# Swapping residues in a nanobody against a heavy-metal-associated domain

The target, a heavy-metal-associated domain-containing protein from Arenibacter: MRSREYGIILKLRRMKARAKLENLNCNADKQIIIRNLSRIMNVRVLEVNIETSTINFLYSTSVVFEEAQRELWRIGFPIKACSISGFEQNHPNKEIRVEMA

The starting nanobody: QVQLVEYGGGSVQAGGYLRLSCVASGSTSSIYLMGWYRQAPGKERELVASINNRGSTMYADSVKGRFTISRDNAKNTVYLQMNSLKPEDTAVYYCAALLLDSDSDFYWGQGTQVTVSS

The predicted pose of the binder on its target:
């Protein structure tokens, strides 16, 4: 049995981002965020929390994260701070710094 | 459905100013966000400024301090005051709107040309 199948499964682990957003103040904001991010391949929104102005989402690669970040910026919710778990430290995302919520 | 019509484009010398307006019509009560994008030849369309239905604004770094977006909700109109214009501001400027109750895509105007000569 090739261990490559196990290695492929393990390498498909998704990364988790917890991001603080500007402008997230009401349920309409939350609906817009969920609708627009859910269209991105390999992004899964776990939670949008109005009280803390945060979003938790899963993503597969740094390129997919950058796509989610650009979409959030496009619709008016720039990421101000971000904590990433299970993700490689060397991802080139200059707009994001690790912050524990 | 929403229709967007841009006004105010034209040609000016560097250091000059222009004011764009975008009038929205149709189902305007569901507009969540309006903004301005621009596209120079051979480049991707990029956000210039946006304003949501509560007045929160965003600006591209390249225009901060020079451009101001504002909104007149009674007229369903958004304005872009463009000061200290530079040749790199030359582009087609498009009005965009995002609605709460339709698909996720922006509605777009047909665009207005802004040309800044040195």
């Amino acid at each position: 049995m090739r261990s490559r199948e196990y290695g492929i499964i393990l390498k498909l682990r998704r990364m988790k981002a917890r991001a603080k957003l500007e402008n997230l103040n009401c349920n309409a904001d939350k609906q817009i965020i969920i609708r627009n991010l859910s269209r991105i391949m390999n992004v899964r929104v776990l939670e949008v929390n109005i009280e803390t102005s945060t979003i938790n989402f899963l993503y597969s690669t740094s390129v997919v994260f950058e796509e989610a970040q650009r979409e959030l910026w496009r619709i008016g919710f720039p990421i101000k701070a971000c904590s990433i778990s299970g993700f490689e430290q060397n991802h080139p995302n200059k707009e994001i710094r690790v912050e524990m919520a | 459905q929403v229709q967007l019509v841009e006004y105010g484009g034209g040609s000016v010398q560097a250091g000059g100013y222009l004011r764009l307006s975008c009038v929205a019509s149709g189902s305007t009560s569901s507009i969540y966000l309006m903004g301005w994008y621009r596209q120079a030849p051979g480049k991707e369309r990029e956000l210039v400024a946006s304003i949501n239905n509560r007045g929160s604004t965003m600006y591209a770094d390249s225009v901060k301090g020079r451009f101001t977006i504002s909104r007149d909700n009674a007229k369903n109109t958004v304005y872009l005051q463009m000061n200290s214009l530079k040749p790199e501001d030359t582009a087609v400027y498009y009005c965009a709107a995002l609605l709460l109750d339709s698909d996720s895509d922006f509605y777009w105007g047909q665009g207005t040309q802004v040309t800044v000569s040195s």

The site combined helical target residues (D29, I32, R35, R39, W73, R74, I75) with loops around N23 and G76 to P78, placing hydrophobic side chains beside several arginines. The binder approached with its three CDR loops and framework residue L47. Both chains are numbered sequentially, not by an antibody scheme. All structures and outcomes here were computed, and none was measured.

## 1. Y32H

The binder with Y32H was predicted to bind about as avidly as the starting design, which remained the running best. In CDR1, tyrosine had hydrogen-bonded to target D29 and rested against target I32 and F77. Histidine kept the hydrophobic contacts and bonded to the backbone of target I75 instead, perhaps compensating. Elsewhere, binder L99 and D105 lost their links to target R35 and R39.

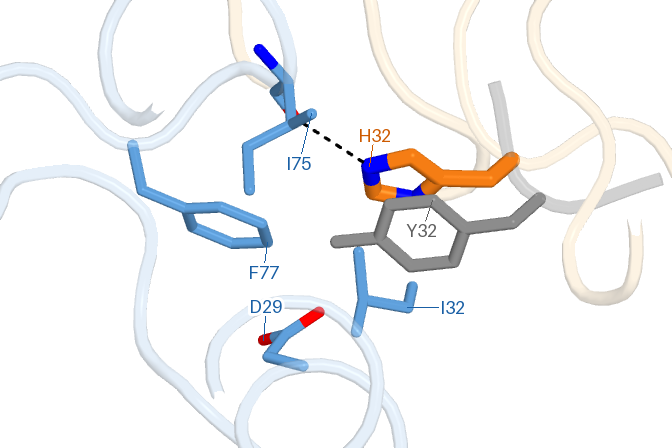
Y32H with target D29, I32, I75 and F77; in close-ups the old side chain is gray, the new one orange and the target's residues blue. These views use one predicted model apiece and draw its polar contacts as dashes; the text goes by what most predictions agree on, which may be fewer bonds.

## 2. S50W

S50W appeared highly detrimental to predicted binding. This CDR2 serine had made no steady target contact, and the mutant could not be placed reliably on the target. Tryptophan may have needed more room than the interface offered.

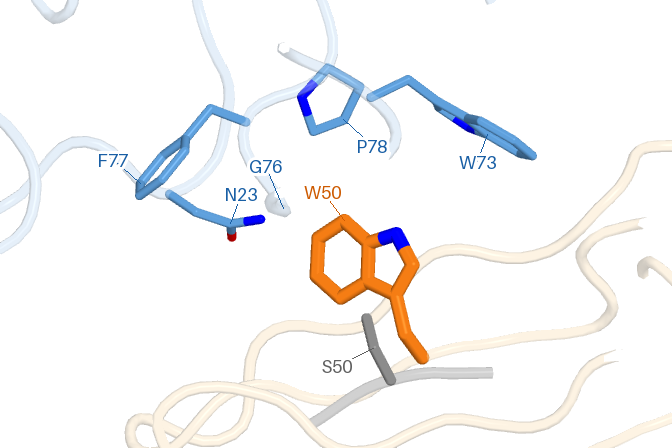
S50W with target N23, W73, G76, F77 and P78.

## 3. Y59F

With Y59F, predicted binding was essentially unaffected, and the swap was not kept. The CDR2 tyrosine had no lasting contact and phenylalanine only grazed target W73, so the hydroxyl probably mattered little.

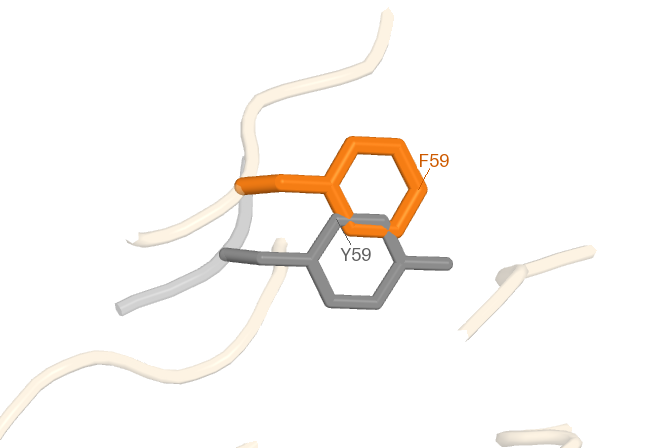
Y59F, with no target residue close enough to be drawn.

## 4. R54Y

The R54Y mutant was predicted to be a much weaker binder than the running best. In CDR2, arginine had formed a salt bridge with target D29 and a hydrogen bond to the backbone of target N23. Tyrosine left the docking uncertain, plausibly because its long, uncharged ring could not reproduce those links.

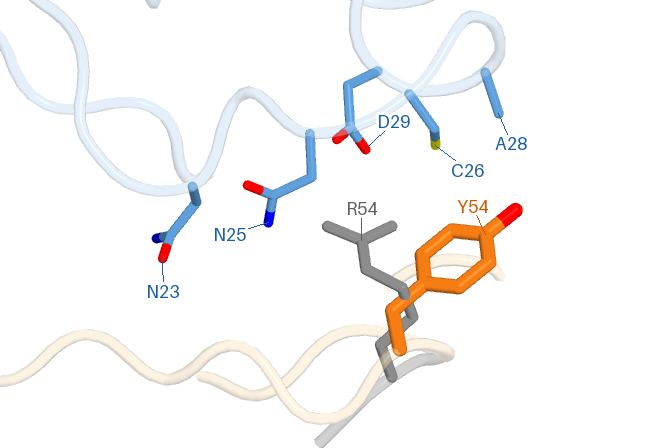
R54Y with target N23, N25, C26, A28 and D29.

## 5. S104F

S104F amounted to a downgrade in predicted binding. This CDR3 serine had hydrogen-bonded to target R35 and R39 while nestling against the latter. Phenylalanine adds bulk and lacks a hydroxyl, which may be why no dependable complex emerged.

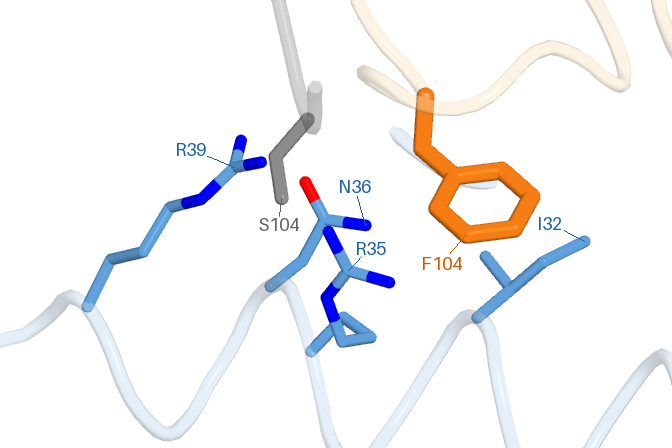
S104F with target I32, R35, N36 and R39.

## 6. L100A

The binder with L100A was expected to bind less avidly than the running best. The CDR3 leucine had leaned on target I32, its backbone bonding to target R35. With alanine the binding mode became unclear, suggesting that this version of the loop relied on the hydrophobic contact.

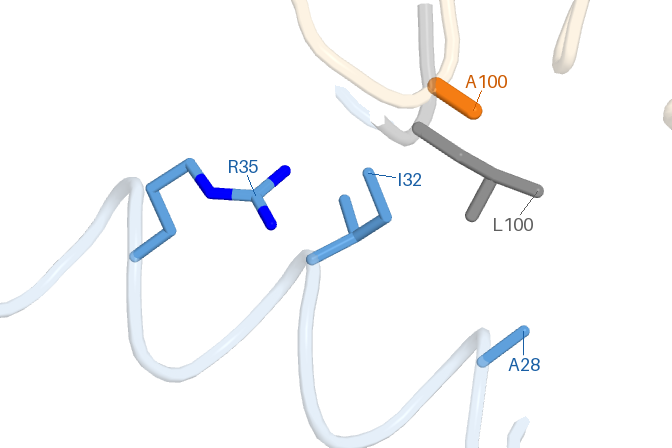
L100A with target A28, I32 and R35.

## 7. D103G

D103G appeared beneficial to predicted binding, and the mutant became the running best. The CDR3 aspartate had only brushed target R35, whereas glycine hydrogen-bonded to it through the backbone. Glycine allows backbone angles that other residues resist, and probably let the loop settle differently.

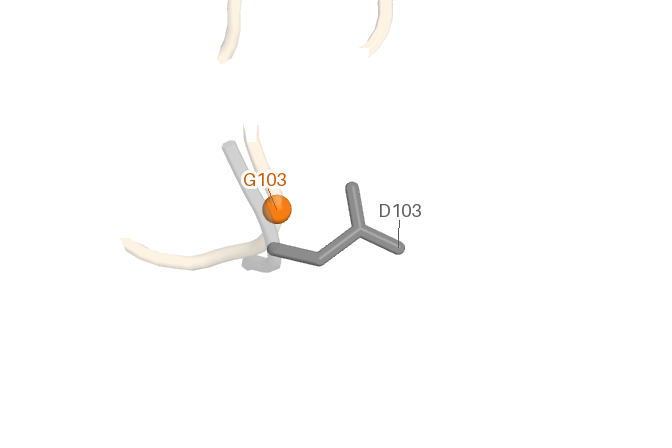
D103G, with no target residue close enough to be drawn.

## 8. L98E

With L98E, predicted binding suffered greatly. This CDR3 leucine had lain against target I75, and the glutamate mutant found no convincing position. Despite the nearby target arginines, burying a charge against a hydrophobic side chain was probably costly.

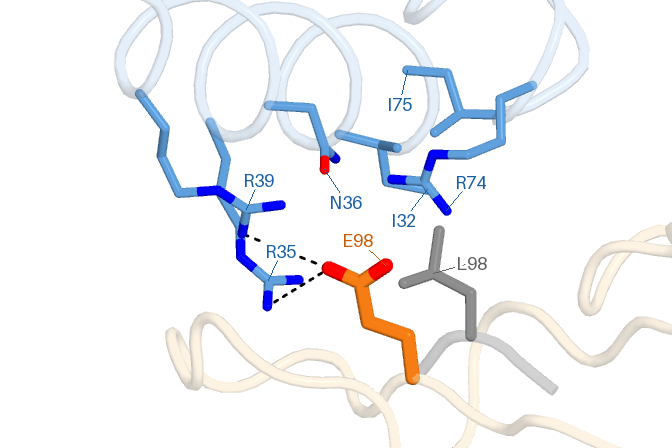
L98E with target I32, R35, N36, R39, R74 and I75.

## 9. Y32R

The Y32R mutant was modelled as a far weaker binder than the running best. Arginine could in principle have paired with target D29, the tyrosine's hydrogen-bond partner, but the complex was poorly defined. A flexible, charged chain likely fitted target I32 and F77 less well than a ring.

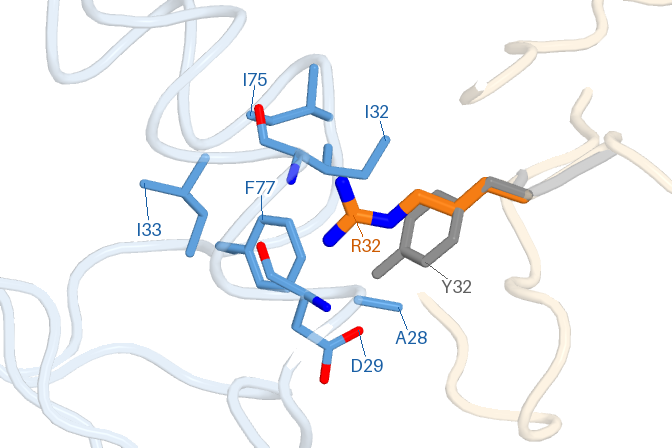
Y32R laid onto the earlier design's pose, with target A28, D29, I32, I33, I75 and F77.

## 10. R54F

R54F was a steep downgrade in predicted binding. Arginine had by now added contact with target C26 to its links with N23 and D29. Phenylalanine, whose side chain can form neither a salt bridge nor an ordinary hydrogen bond, left the placement in doubt, as tyrosine had.

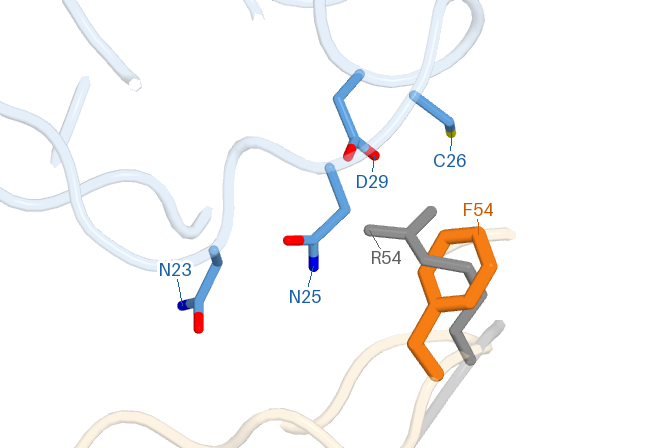
R54F with target N23, N25, C26 and D29.

## 11. D101I

The binder with D101I was expected to bind far less avidly than the running best. The CDR3 aspartate had made only glancing contact with target R35, yet the mutant had no reliable docking. The contacts did not explain so large a loss; loop shape or charge may have mattered.

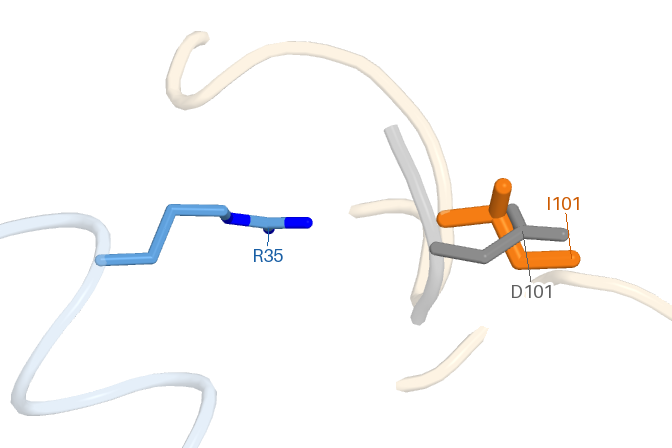
D101I with target R35.

## 12. L100A

L100A, now alongside G103, appeared beneficial to predicted binding and joined the running best. In this background, leucine had already lost its contact with target I32, retaining only the backbone bond to target R35, which alanine preserved. The swap that had hurt in mutant 6 thus helped here, perhaps because the altered loop no longer needed the large side chain.

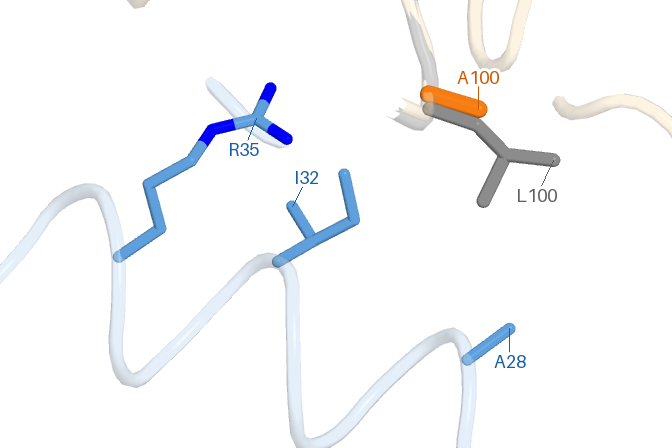
L100A with target A28, I32 and R35.

## 13. G103S

With G103S, predicted binding suffered. Glycine's backbone bond to target R35 disappeared, and serine held no steady contact. Since aspartate had also fared worse than glycine, even a small side chain seemed to hinder this part of CDR3.

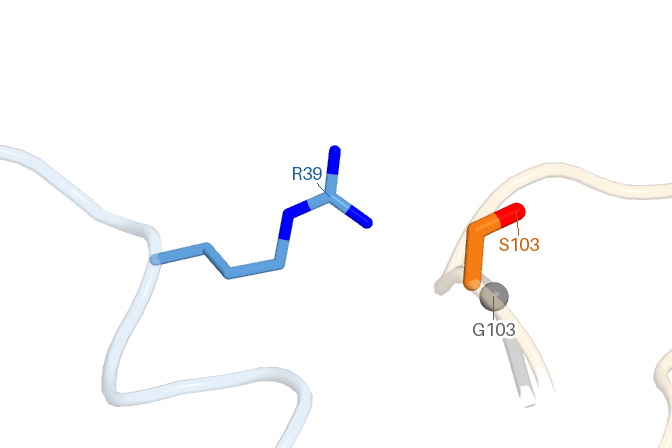
G103S with target R39.

## 14. R54H

The R54H mutant was predicted to be a much stronger binder and became the running best. Histidine kept arginine's contact with target C26 and replaced the salt bridge to target D29 with a hydrogen bond. Nearby, binder S56 gained a hydrogen bond to target N25. Smaller than tyrosine and more polar than phenylalanine, histidine may have satisfied D29 while letting CDR2 sit closer than arginine allowed.

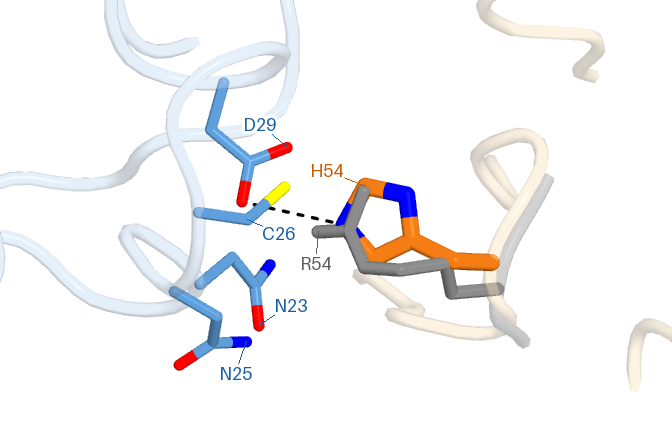
R54H with target N23, N25, C26 and D29.

## 15. S104D

S104D was a severe downgrade in predicted binding. Serine had by this stage been hydrogen-bonding to target N36 and R39, and through its backbone to target R74. Aspartate gave no trustworthy complex, despite complementing the arginines in charge. Taken with S104F, this suggested a need for serine's small size and hydroxyl.

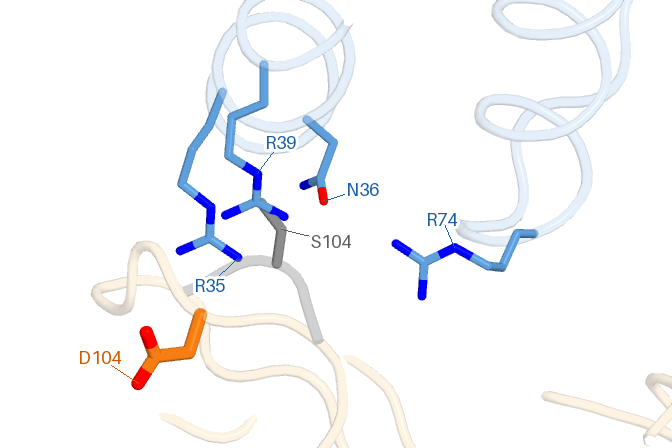
S104D with target R35, N36, R39 and R74.

## 16. F106Q

The binder with F106Q was expected to bind much less avidly than the running best. The CDR3 phenylalanine had rested against target R74, and glutamine kept that contact and added a hydrogen bond. However, binder Y32 and H54 both lost their bonds to target D29, and H54 left target C26. The ring may have helped orient the whole binder.

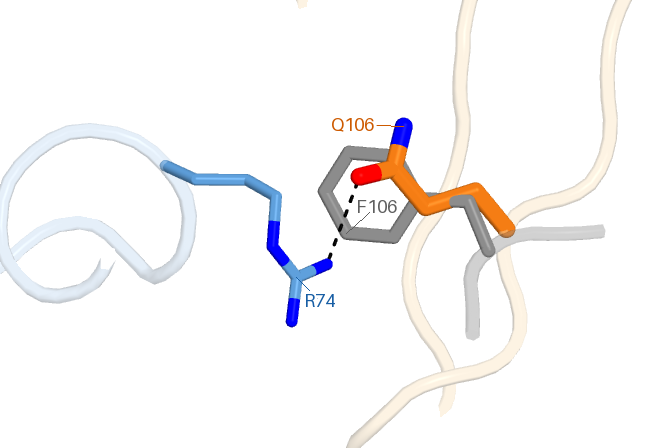
F106Q with target R74.

## 17. Y32F

Y32F appeared strongly detrimental to predicted binding. Phenylalanine still met target I32 and F77 but lacked the hydroxyl for target D29. Binder H54, S56 and T57 also lost their hydrogen bonds to target D29, N25 and N23, respectively. Given the earlier tolerance of histidine, the position seemed to need a ring that could also hydrogen-bond.

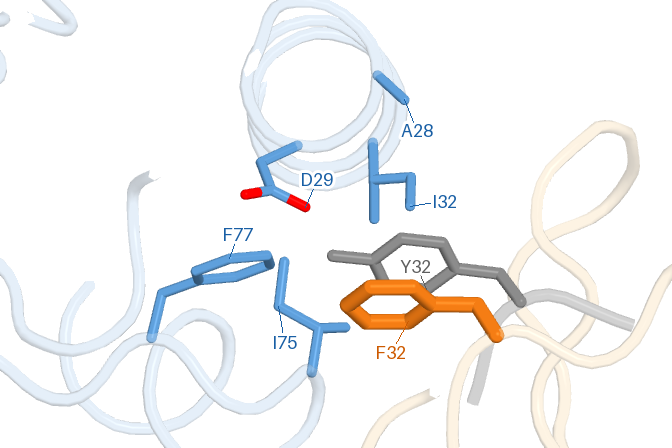
Y32F with target A28, D29, I32, I75 and F77.

## The overall best

Mutant 14, carrying D103G, L100A and R54H, was the overall best. It was predicted to bind far better than the start, with a confidently modelled interface.

Its sequence: QVQLVEYGGGSVQAGGYLRLSCVASGSTSSIYLMGWYRQAPGKERELVASINNHGSTMYADSVKGRFTISRDNAKNTVYLQMNSLKPEDTAVYYCAALLADSGSDFYWGQGTQVTVSS

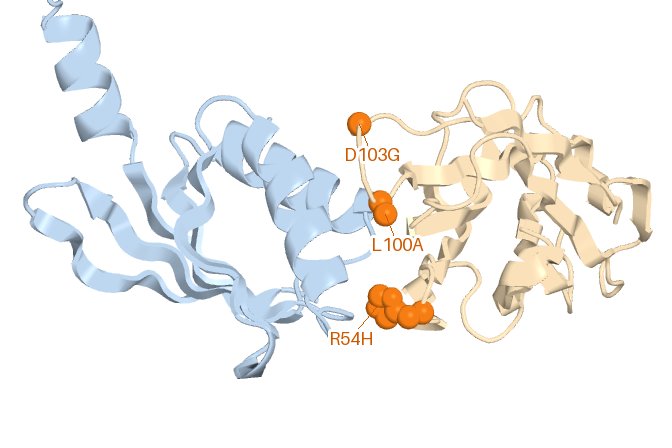
The whole final complex, with the target pale blue, the binder pale orange and the side chains that differ from the start as orange spheres.

## What this target wants

The predictions favored polar rings around target D29: tyrosine at binder position 32, also covering target I32 and F77, and compact histidine at 54. Next to these, binder S56 and T57 bonded to target N25 and N23.

Hydrophobic contact came from binder L33 and L98 on target I75, L47 on W73, M58 on W73, G76 and P78, and F106 on R74. Of these, only L98 and F106 were swapped, and both were preferred to their polar replacements.

Along the target's arginines, the predictions favored small CDR3 residues: glycine at 103, serine at 104 and, once G103 was present, alanine at 100. Target R35 was held by the backbones of binder L99, A100 and G103.

The predictions argued against arginine or phenylalanine at binder position 32, tyrosine or phenylalanine at 54, bulk at 50 or 104, and isoleucine in place of D101. They also discouraged adding acids at 98 or 104 merely because the target's arginines lay close by.